Interviewer: The target is a single-stranded DNA-binding protein from the Chryseobacterium group.

Target sequence: MSLRNKVTLIGHTGKEVEIFNYENGNKQATVSIATNDYYTKANGEKVEETQWHNLVAYGKTAEVMEKYMPKGKEIAIEGKLTYRSYDDKDGVKRMITEIRVEELVLLGSK

Starting nanobody, numbered sequentially: QVQLVESGGGLVQAGGSLRLSCAASGSVSRIFAMGWYRQAPGKQRELVAVIVNRRNEIYADSVEGRSTISSDNAKNTVYLQLSSLKPEDTAVYYCNADTWSGGNDEDDYDYWGQGTQVTVSS

A model of the two together, with the target as the first chain:
Amino acid sequence: MSLRNKVTLIGHTGKEVEIFNYENGNKQATVSIATNDYYTKANGEKVEETQWHNLVAYGKTAEVMEKYMPKGKEIAIEGKLTYRSYDDKDGVKRMITEIRVEELVLLGSK
Amino acid sequence: QVQLVESGGGLVQAGGSLRLSCAASGSVSRIFAMGWYRQAPGKQRELVAVIVNRRNEIYADSVEGRSTISSDNAKNTVYLQLSSLKPEDTAVYYCNADTWSGGNDEDDYDYWGQGTQVTVSS
Repeated sequence: MSLRNKVTLIGHTGKEVEIFNYENGNKQATVSIATNDYYTKANGEKVEETQWHNLVAYGKTAEVMEKYMPKGKEIAIEGKLTYRSYDDKDGVKRMITEIRVEELVLLGSK
Repeated sequence: QVQLVESGGGLVQAGGSLRLSCAASGSVSRIFAMGWYRQAPGKQRELVAVIVNRRNEIYADSVEGRSTISSDNAKNTVYLQLSSLKPEDTAVYYCNADTWSGGNDEDDYDYWGQGTQVTVSS
């Protein structure tokens, strides 16, 4: 186990896992996960905050996600925080944060 | 490596019930998901039911409400209870163990039993 780069998230998948199959037989899976945080303001008002995270996986991990992660499922994942950049259609450099999944657990009943 | 031994198949009248069992041995700690697929003549193998991480149950629509998957973790054995059987349920039922220990370990494979025939007569 490496403590240098470790992310743990518990949340719900937003849609079906998207799959890309490379010509060499390798597989990529991508999906977003929503995490919710709840707190109560001093005046008694309850607030829900939702954040979305990009999950990516390769190889066997991608296969596991494809087979067992339906839309809207509560899951726990462990992985690594990664960043990549790309140029958008206007030539502006953008950064995307992705979590490379290494382990997962399906939560809830069924 | 994982070895799977199925039992419990046979001939049953429509409306009847069967219980299939599958005992796993070998590298059982690597099993992430274990369950049952079936294949009727001339058709592709399809999911019936699987238990994931020894906890979560997934059922195919065609058997939901008529099937129950369960496990005895001390015996590394998974059971499939089928009820209200229909002639359409006639197939060879295969036990499957899908190993995954996290990450992308090349030693993580799917393992299959030899299959057990279920025949539902009208």

Designer: Every structure and every effect on binding here is a computational prediction, not a measurement.

Interviewer: The first trial pairs A33→W in the binder's CDR1 with S101→K in CDR3. What happens?

Designer: The pair is predicted to destabilize the complex severely, so the starting design remains our template, the best so far. A33 rests against target Y68, while S101 only grazes target E103. Tryptophan may be too bulky beside Y68, but the variant has no reliable pose, and neither substitution is tested alone.

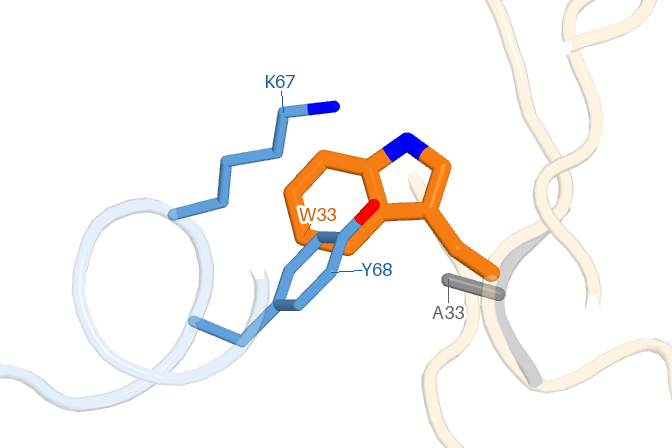
A33→W laid onto the earlier pose near target K67 and Y68, with the old side chain gray, the new one orange and target residues blue. These views use one predicted model apiece and draw its polar contacts as dashes; the text goes by what most predictions agree on, which may be fewer bonds.

Interviewer: What about N104→Q in CDR3?

Designer: Predicted binding is reduced. Binder N104 hydrogen-bonds to the backbone of target Y58, K60 and T61, and to the T61 side chain. Glutamine holds no steady contact, and the backbone hydrogen bonds from binder T99 and G103 also disappear. An extra methylene probably carries the amide past its partners.

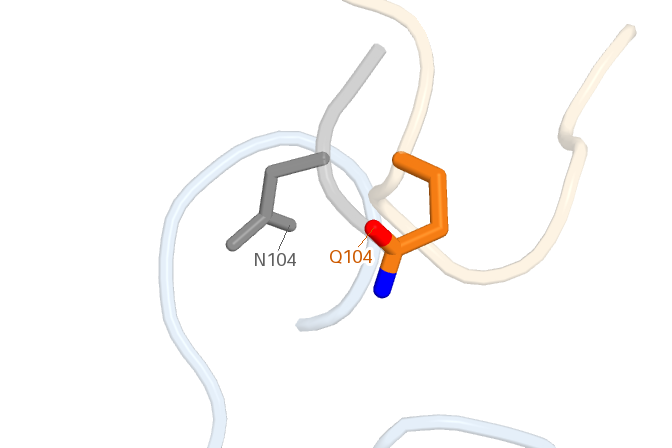
N104→Q, with the old binder laid onto the new pose and no target residue near enough to draw.

Interviewer: And N56→D in CDR2 together with S101→V?

Designer: That combination is predicted to be strongly deleterious. In the template, N56 lies against target L106 and hydrogen-bonds to the backbone of target G108, while S101 is peripheral. The variant's placement is too uncertain to show what replaces those contacts or which substitution matters.

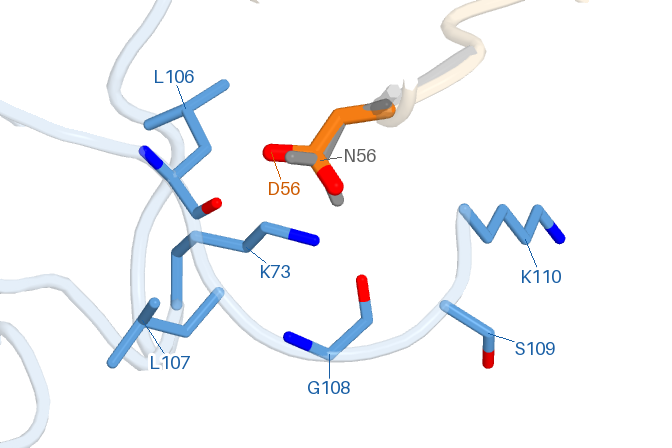
N56→D laid onto the earlier pose, beside target K73 and L106 through K110.

Interviewer: How does G102→K in CDR3 fare?

Designer: It is predicted to destabilize the complex. Binder G102 brushes target E102 and E103, so a positive charge might seem suitable, yet no dependable pose emerges. The loop may need glycine's flexibility or small size here.

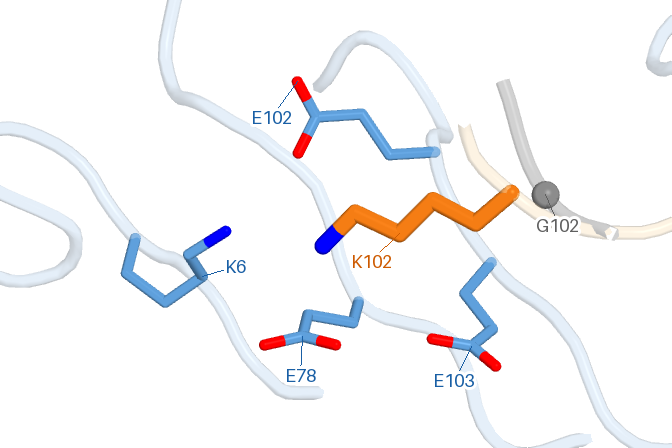
G102→K with target K6, E78, E102 and E103.

Interviewer: What comes of V52→F in CDR2 with S101→M?

Designer: Predicted binding is sharply reduced. V52 nestles against target Y68 and L106, where a phenyl ring could be crowded. That is only an inference, since the variant cannot be placed with confidence and S101 changes too.

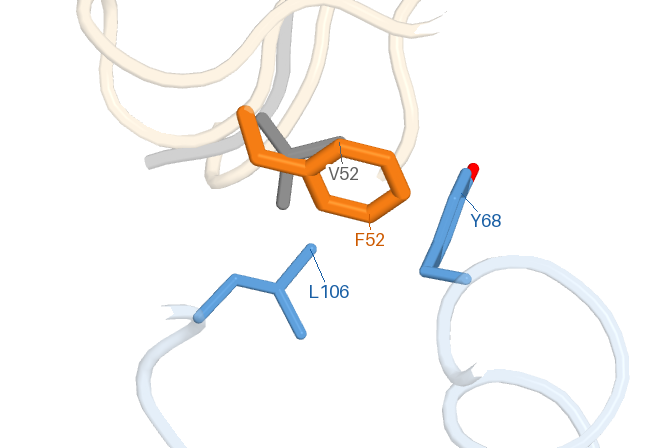
V52→F laid onto the earlier pose, next to target Y68 and L106.

Interviewer: Suppose the only substitution is S101→N.

Designer: It is predicted to be neutral, and the template stays. Asparagine skims target E103 much as serine does. Nearby, binder F32 takes over contact with target L106 from V52 and N56, W100 leaves target E103, and G102 gains a backbone hydrogen bond to target L104. These shifts may cancel out. A small polar residue seems acceptable here, though that says little about lysine, valine or methionine.

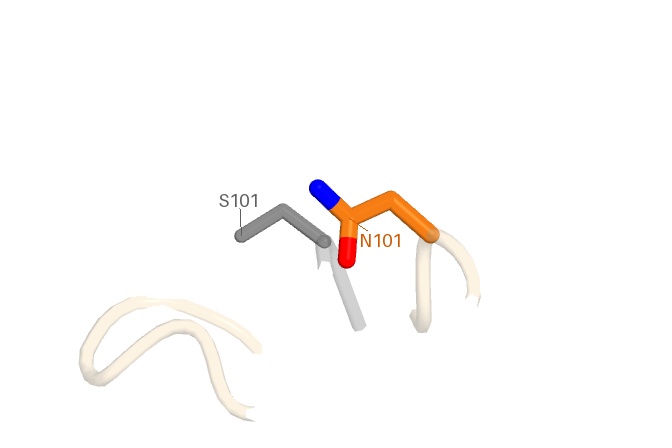
S101→N, with no target residue close enough to draw.

Interviewer: What about N53→G and I58→S, both in CDR2?

Designer: Predicted binding is essentially unchanged, so neither is adopted. N53 has only a faint contact with target V105, and I58 leans on target Y68. Neither replacement touches the target steadily. I58 looks dispensable in this setting, perhaps because other binder residues still surround Y68.

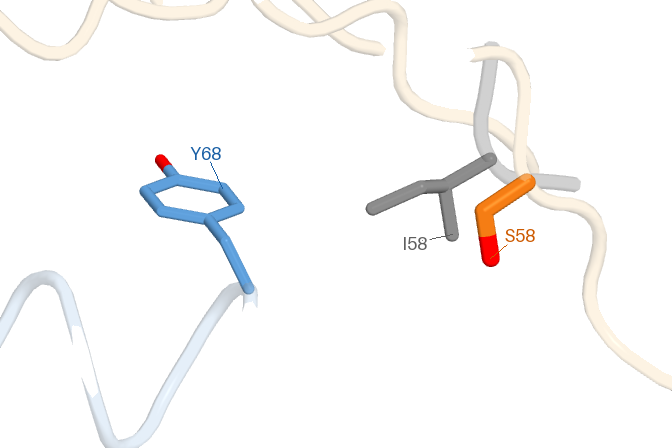
I58→S beside target Y68.

Interviewer: Within CDR3, what do W100→F and N104→F do?

Designer: Together they are predicted to be deleterious. W100 contacts target K60, T61, V64, E102, E103 and L104, and hydrogen-bonds to T61. Phenylalanine keeps only the packing against K60, T61 and V64. Binder F104 lies against target E103, without asparagine's hydrogen bonds. Both positions lose their polar groups, a plausible cause, though their shares cannot be separated.

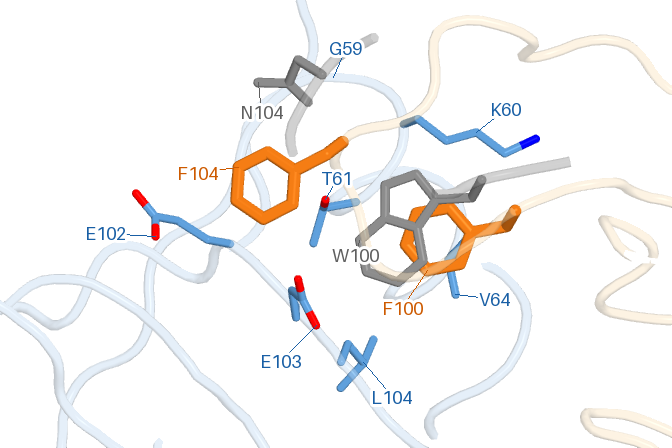
W100→F and N104→F among target G59, K60, T61, V64 and E102 through L104.

Interviewer: And if N56→D is paired with W100→Y?

Designer: This pair is predicted to stabilize the complex, and it becomes the template. D56 gives up target L106 and G108 for a salt bridge with target K73. Y100 covers K60, T61 and V64 and, having a hydroxyl, can still hydrogen-bond to T61. The backbone link to the target's strand moves from binder G103 with target E102 to binder G102 with target L104. Either substitution could supply the gain, but aspartate at 56 is evidently compatible with this background, despite its earlier result alongside S101→V.

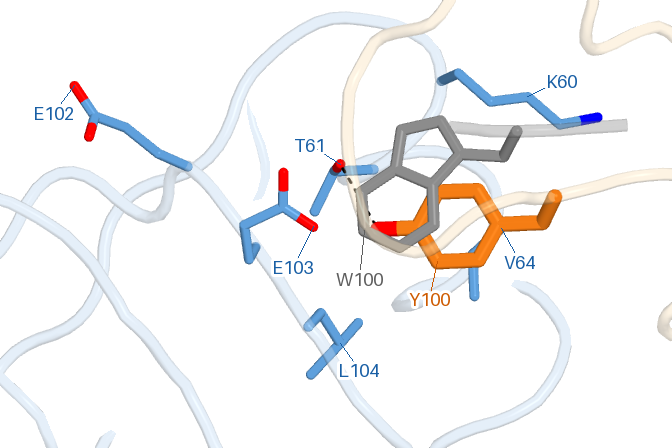
W100→Y with target K60, T61, V64 and E102 through L104.

Interviewer: From that template, what does D56→Y do?

Designer: Predicted binding is reduced, so aspartate stays. Tyrosine lies against target K73 and L106 but cannot form the salt bridge. Binder E57 gains one with target K110, while G102 loses its bond to target L104 and N104 its bond to target Y58. The new contacts apparently do not compensate.

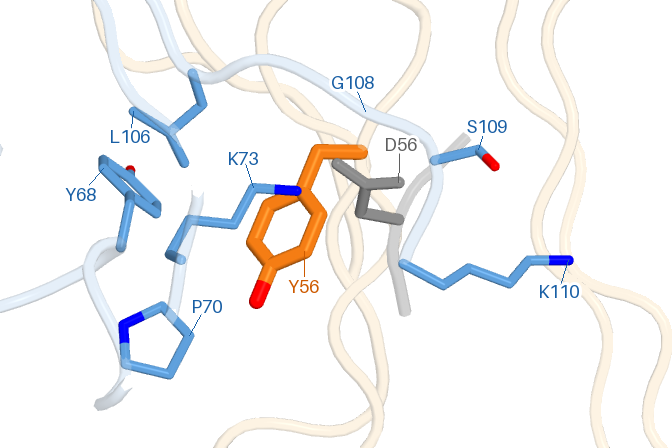
D56→Y with target Y68, P70, K73, L106 and G108 through K110.

Interviewer: How about N96→V with T99→I in CDR3?

Designer: They are predicted to destabilize the complex greatly. N96 hardly reaches target Y68, and T99 bonds to target K60 through its backbone, which isoleucine could also do in principle. The old contacts therefore do not explain the result, and there is no trustworthy new pose. Two hydrophobic replacements might alter the loop's shape.

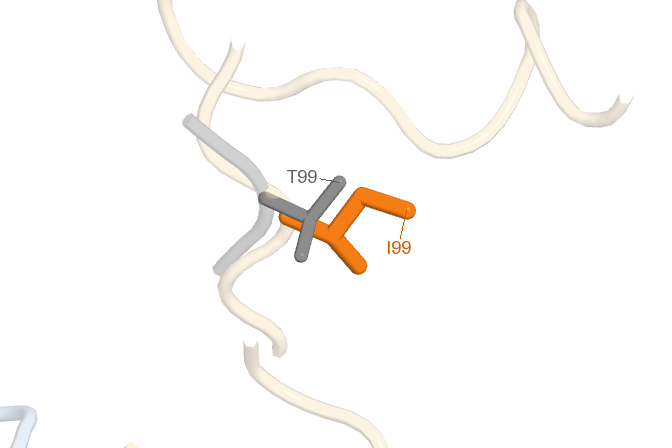
T99→I, with no target residue within drawing range.

Interviewer: What is the outcome for G102→N?

Designer: It is predicted to be highly deleterious. In this template, the glycine's backbone pairs with that of target L104, and with asparagine no convincing pose remains. Since lysine also lowers predicted binding here, I infer that this close approach leaves little room for a side chain, or needs backbone angles that favor glycine.

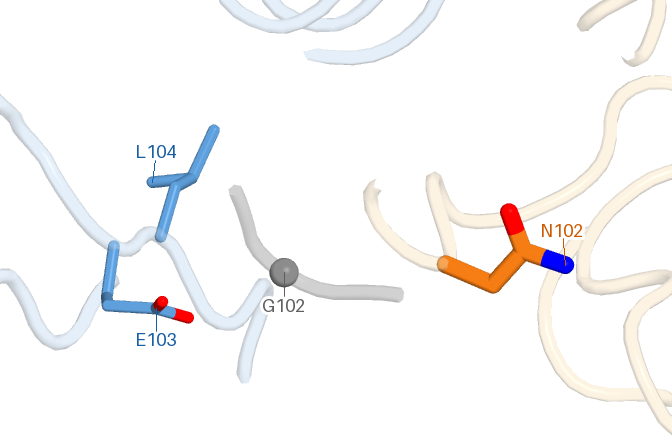
G102→N laid onto the earlier pose, beside target E103 and L104.

Interviewer: And Y109→Q, further along CDR3?

Designer: Predicted binding is improved, and Q109 joins the template. Both tyrosine and glutamine make only glancing contact with target K60, and the other contacts stay the same, so they offer no explanation. An effect on the loop's own conformation is possible.

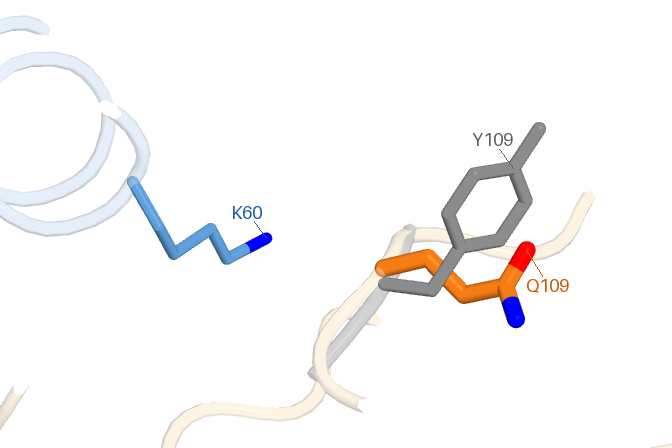
Y109→Q near target K60.

Interviewer: What happens with V52→I in CDR2 and D110→W in CDR3?

Designer: The pair is predicted to destabilize the complex markedly. Isoleucine keeps valine's contact with target Y68, although binder I58 loses its own. D110 sits at the fringe of target K60 and K67, and tryptophan settles against K67. Removing a negative charge near these lysines may be costly, but the extra bulk at 52 could also contribute.

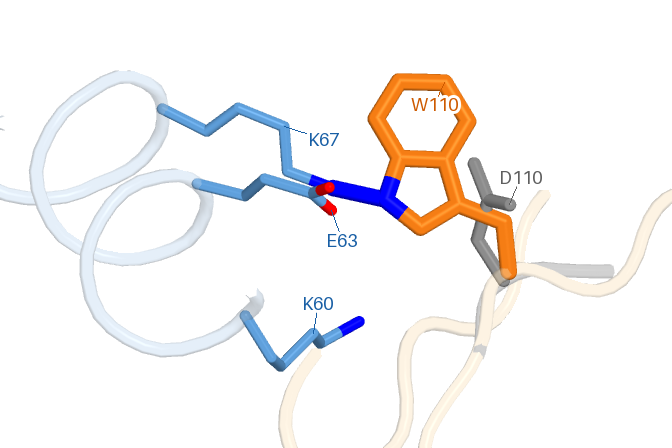
D110→W with target K60, E63 and K67.

Interviewer: What if the charge at 56 is reversed, with D56→K?

Designer: Predicted binding is greatly reduced. Lysine contacts target L106 and K110 and hydrogen-bonds to the K110 backbone, but the salt bridge to target K73 gives way to two positive charges side by side. Binder V50 also loses target Y68. Taken with the tyrosine result, this suggests that complementing K73 matters more than added packing.

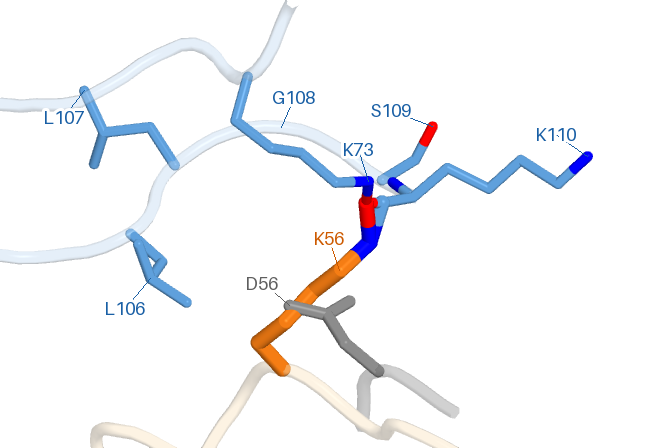
D56→K beside target K73 and L106 through K110.

Interviewer: How do D98→A and N104→H in CDR3 turn out?

Designer: They are predicted to be severely deleterious, leaving no credible pose. D98 forms salt bridges with target K60 and K67, and both touches and hydrogen-bonds to target Y68. Alanine has no carboxylate for those bonds, and histidine is unlikely to reproduce N104's fit around target T61. Either loss might be enough.

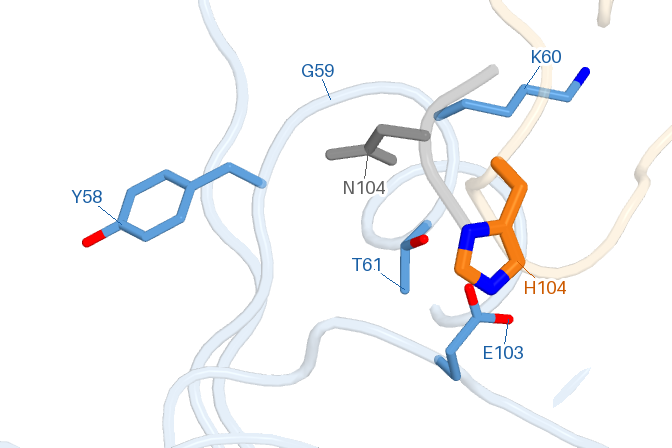
N104→H laid onto the earlier pose, with target Y58 through T61 and E103.

Interviewer: And D98→E combined with Q109→R?

Designer: Predicted binding is drastically reduced, and the pose is uncertain. Glutamate retains the charge but may reach too far to engage target K60, K67 and Y68 together. Arginine adds a positive charge where Q109 skirts K60. This trial cannot distinguish between those explanations.

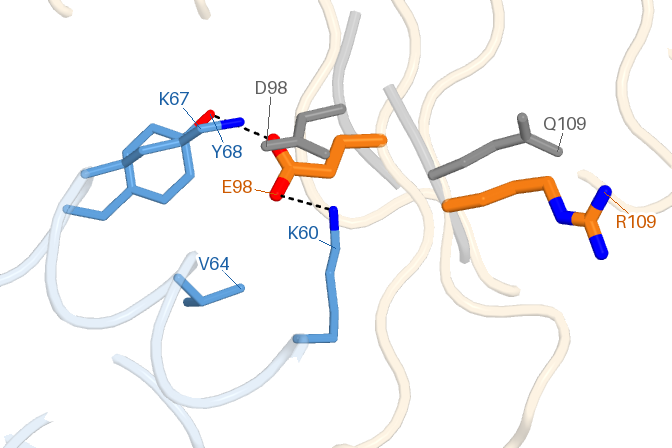
D98→E and Q109→R with target K60, V64, K67 and Y68.

Interviewer: What does N53→Y in CDR2 do?

Designer: It is predicted to destabilize the complex, so the template is unchanged. Asparagine now just grazes target L106, whereas tyrosine rests on it and hydrogen-bonds to its backbone. Binder R55 also stops sitting close to the like-charged target K73. These changes look favorable, so the contacts do not account for the outcome.

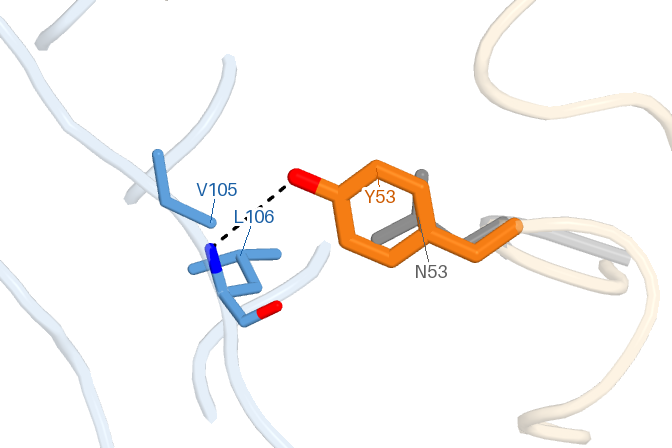
N53→Y next to target V105 and L106.

Interviewer: What about G103→R in CDR3?

Designer: It is predicted to be beneficial and is carried forward. Binder G103 only brushes target T61, E102 and E103, while arginine forms a salt bridge with E103. Binder N53 also gains a hydrogen bond to the backbone of target L106. Unlike its neighbor at 102, this position appears to have room for a long side chain that reaches the acidic patch.

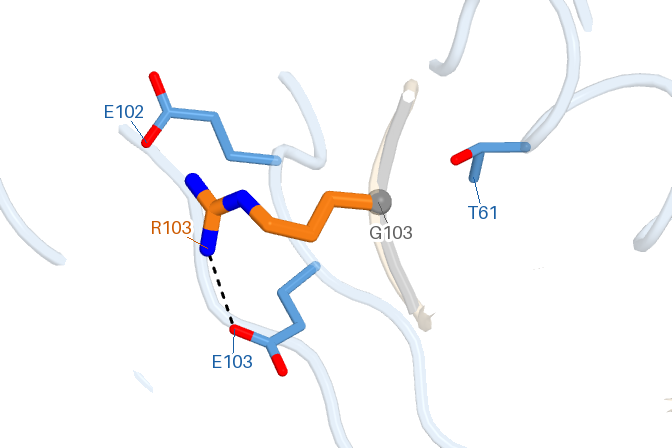
G103→R with target T61, E102 and E103.

Interviewer: Which design is best overall?

Designer: The one carrying N56→D, W100→Y, G103→R and Y109→Q. Its predicted binding is greatly improved over the start, and its interface is modelled with confidence.

Its sequence is: QVQLVESGGGLVQAGGSLRLSCAASGSVSRIFAMGWYRQAPGKQRELVAVIVNRRDEIYADSVEGRSTISSDNAKNTVYLQLSSLKPEDTAVYYCNADTYSGRNDEDDQDYWGQGTQVTVSS

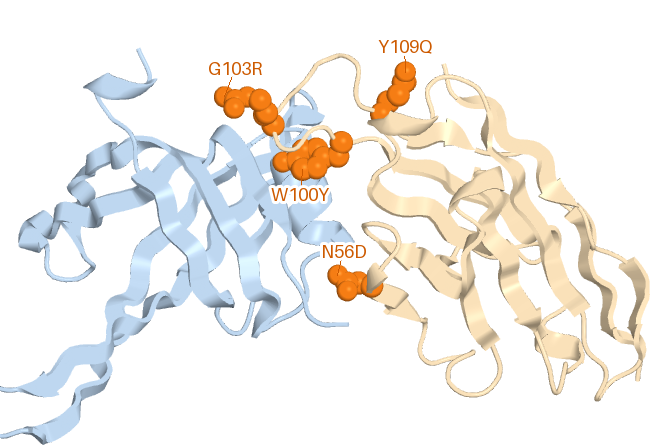
The whole final complex, with the target pale blue, the binder pale orange and the side chains that differ from the start as orange spheres.

Interviewer: So what does this target want from a binder?

Designer: The predictions favor a binder that covers the helical face bearing target K60, T61, V64, K67 and Y68, along with the adjacent strand. Binder F32, A33, V50 and V52 form a hydrophobic surface around Y68, and Y100 offers an aromatic ring that can also hydrogen-bond to T61. Binder N104 supplies a short amide to the target backbone around K60, and G102 lets the loop pair with target L104.

They also favor matched charges: binder D98 between target K60 and K67, D56 facing target K73, and R103 facing target E103. Binder D110 also pairs with K67 in the final model. Glutamine is preferred to tyrosine at binder 109, for unclear reasons.

The predictions argue against lysine or asparagine at binder 102, a longer amide at 104, and tyrosine at 53 or 56. Lysine at 56, facing K73, is especially unfavorable. Enlarging binder 33 or 52, or replacing D98 or D110, also looks risky, though that evidence comes only from paired substitutions.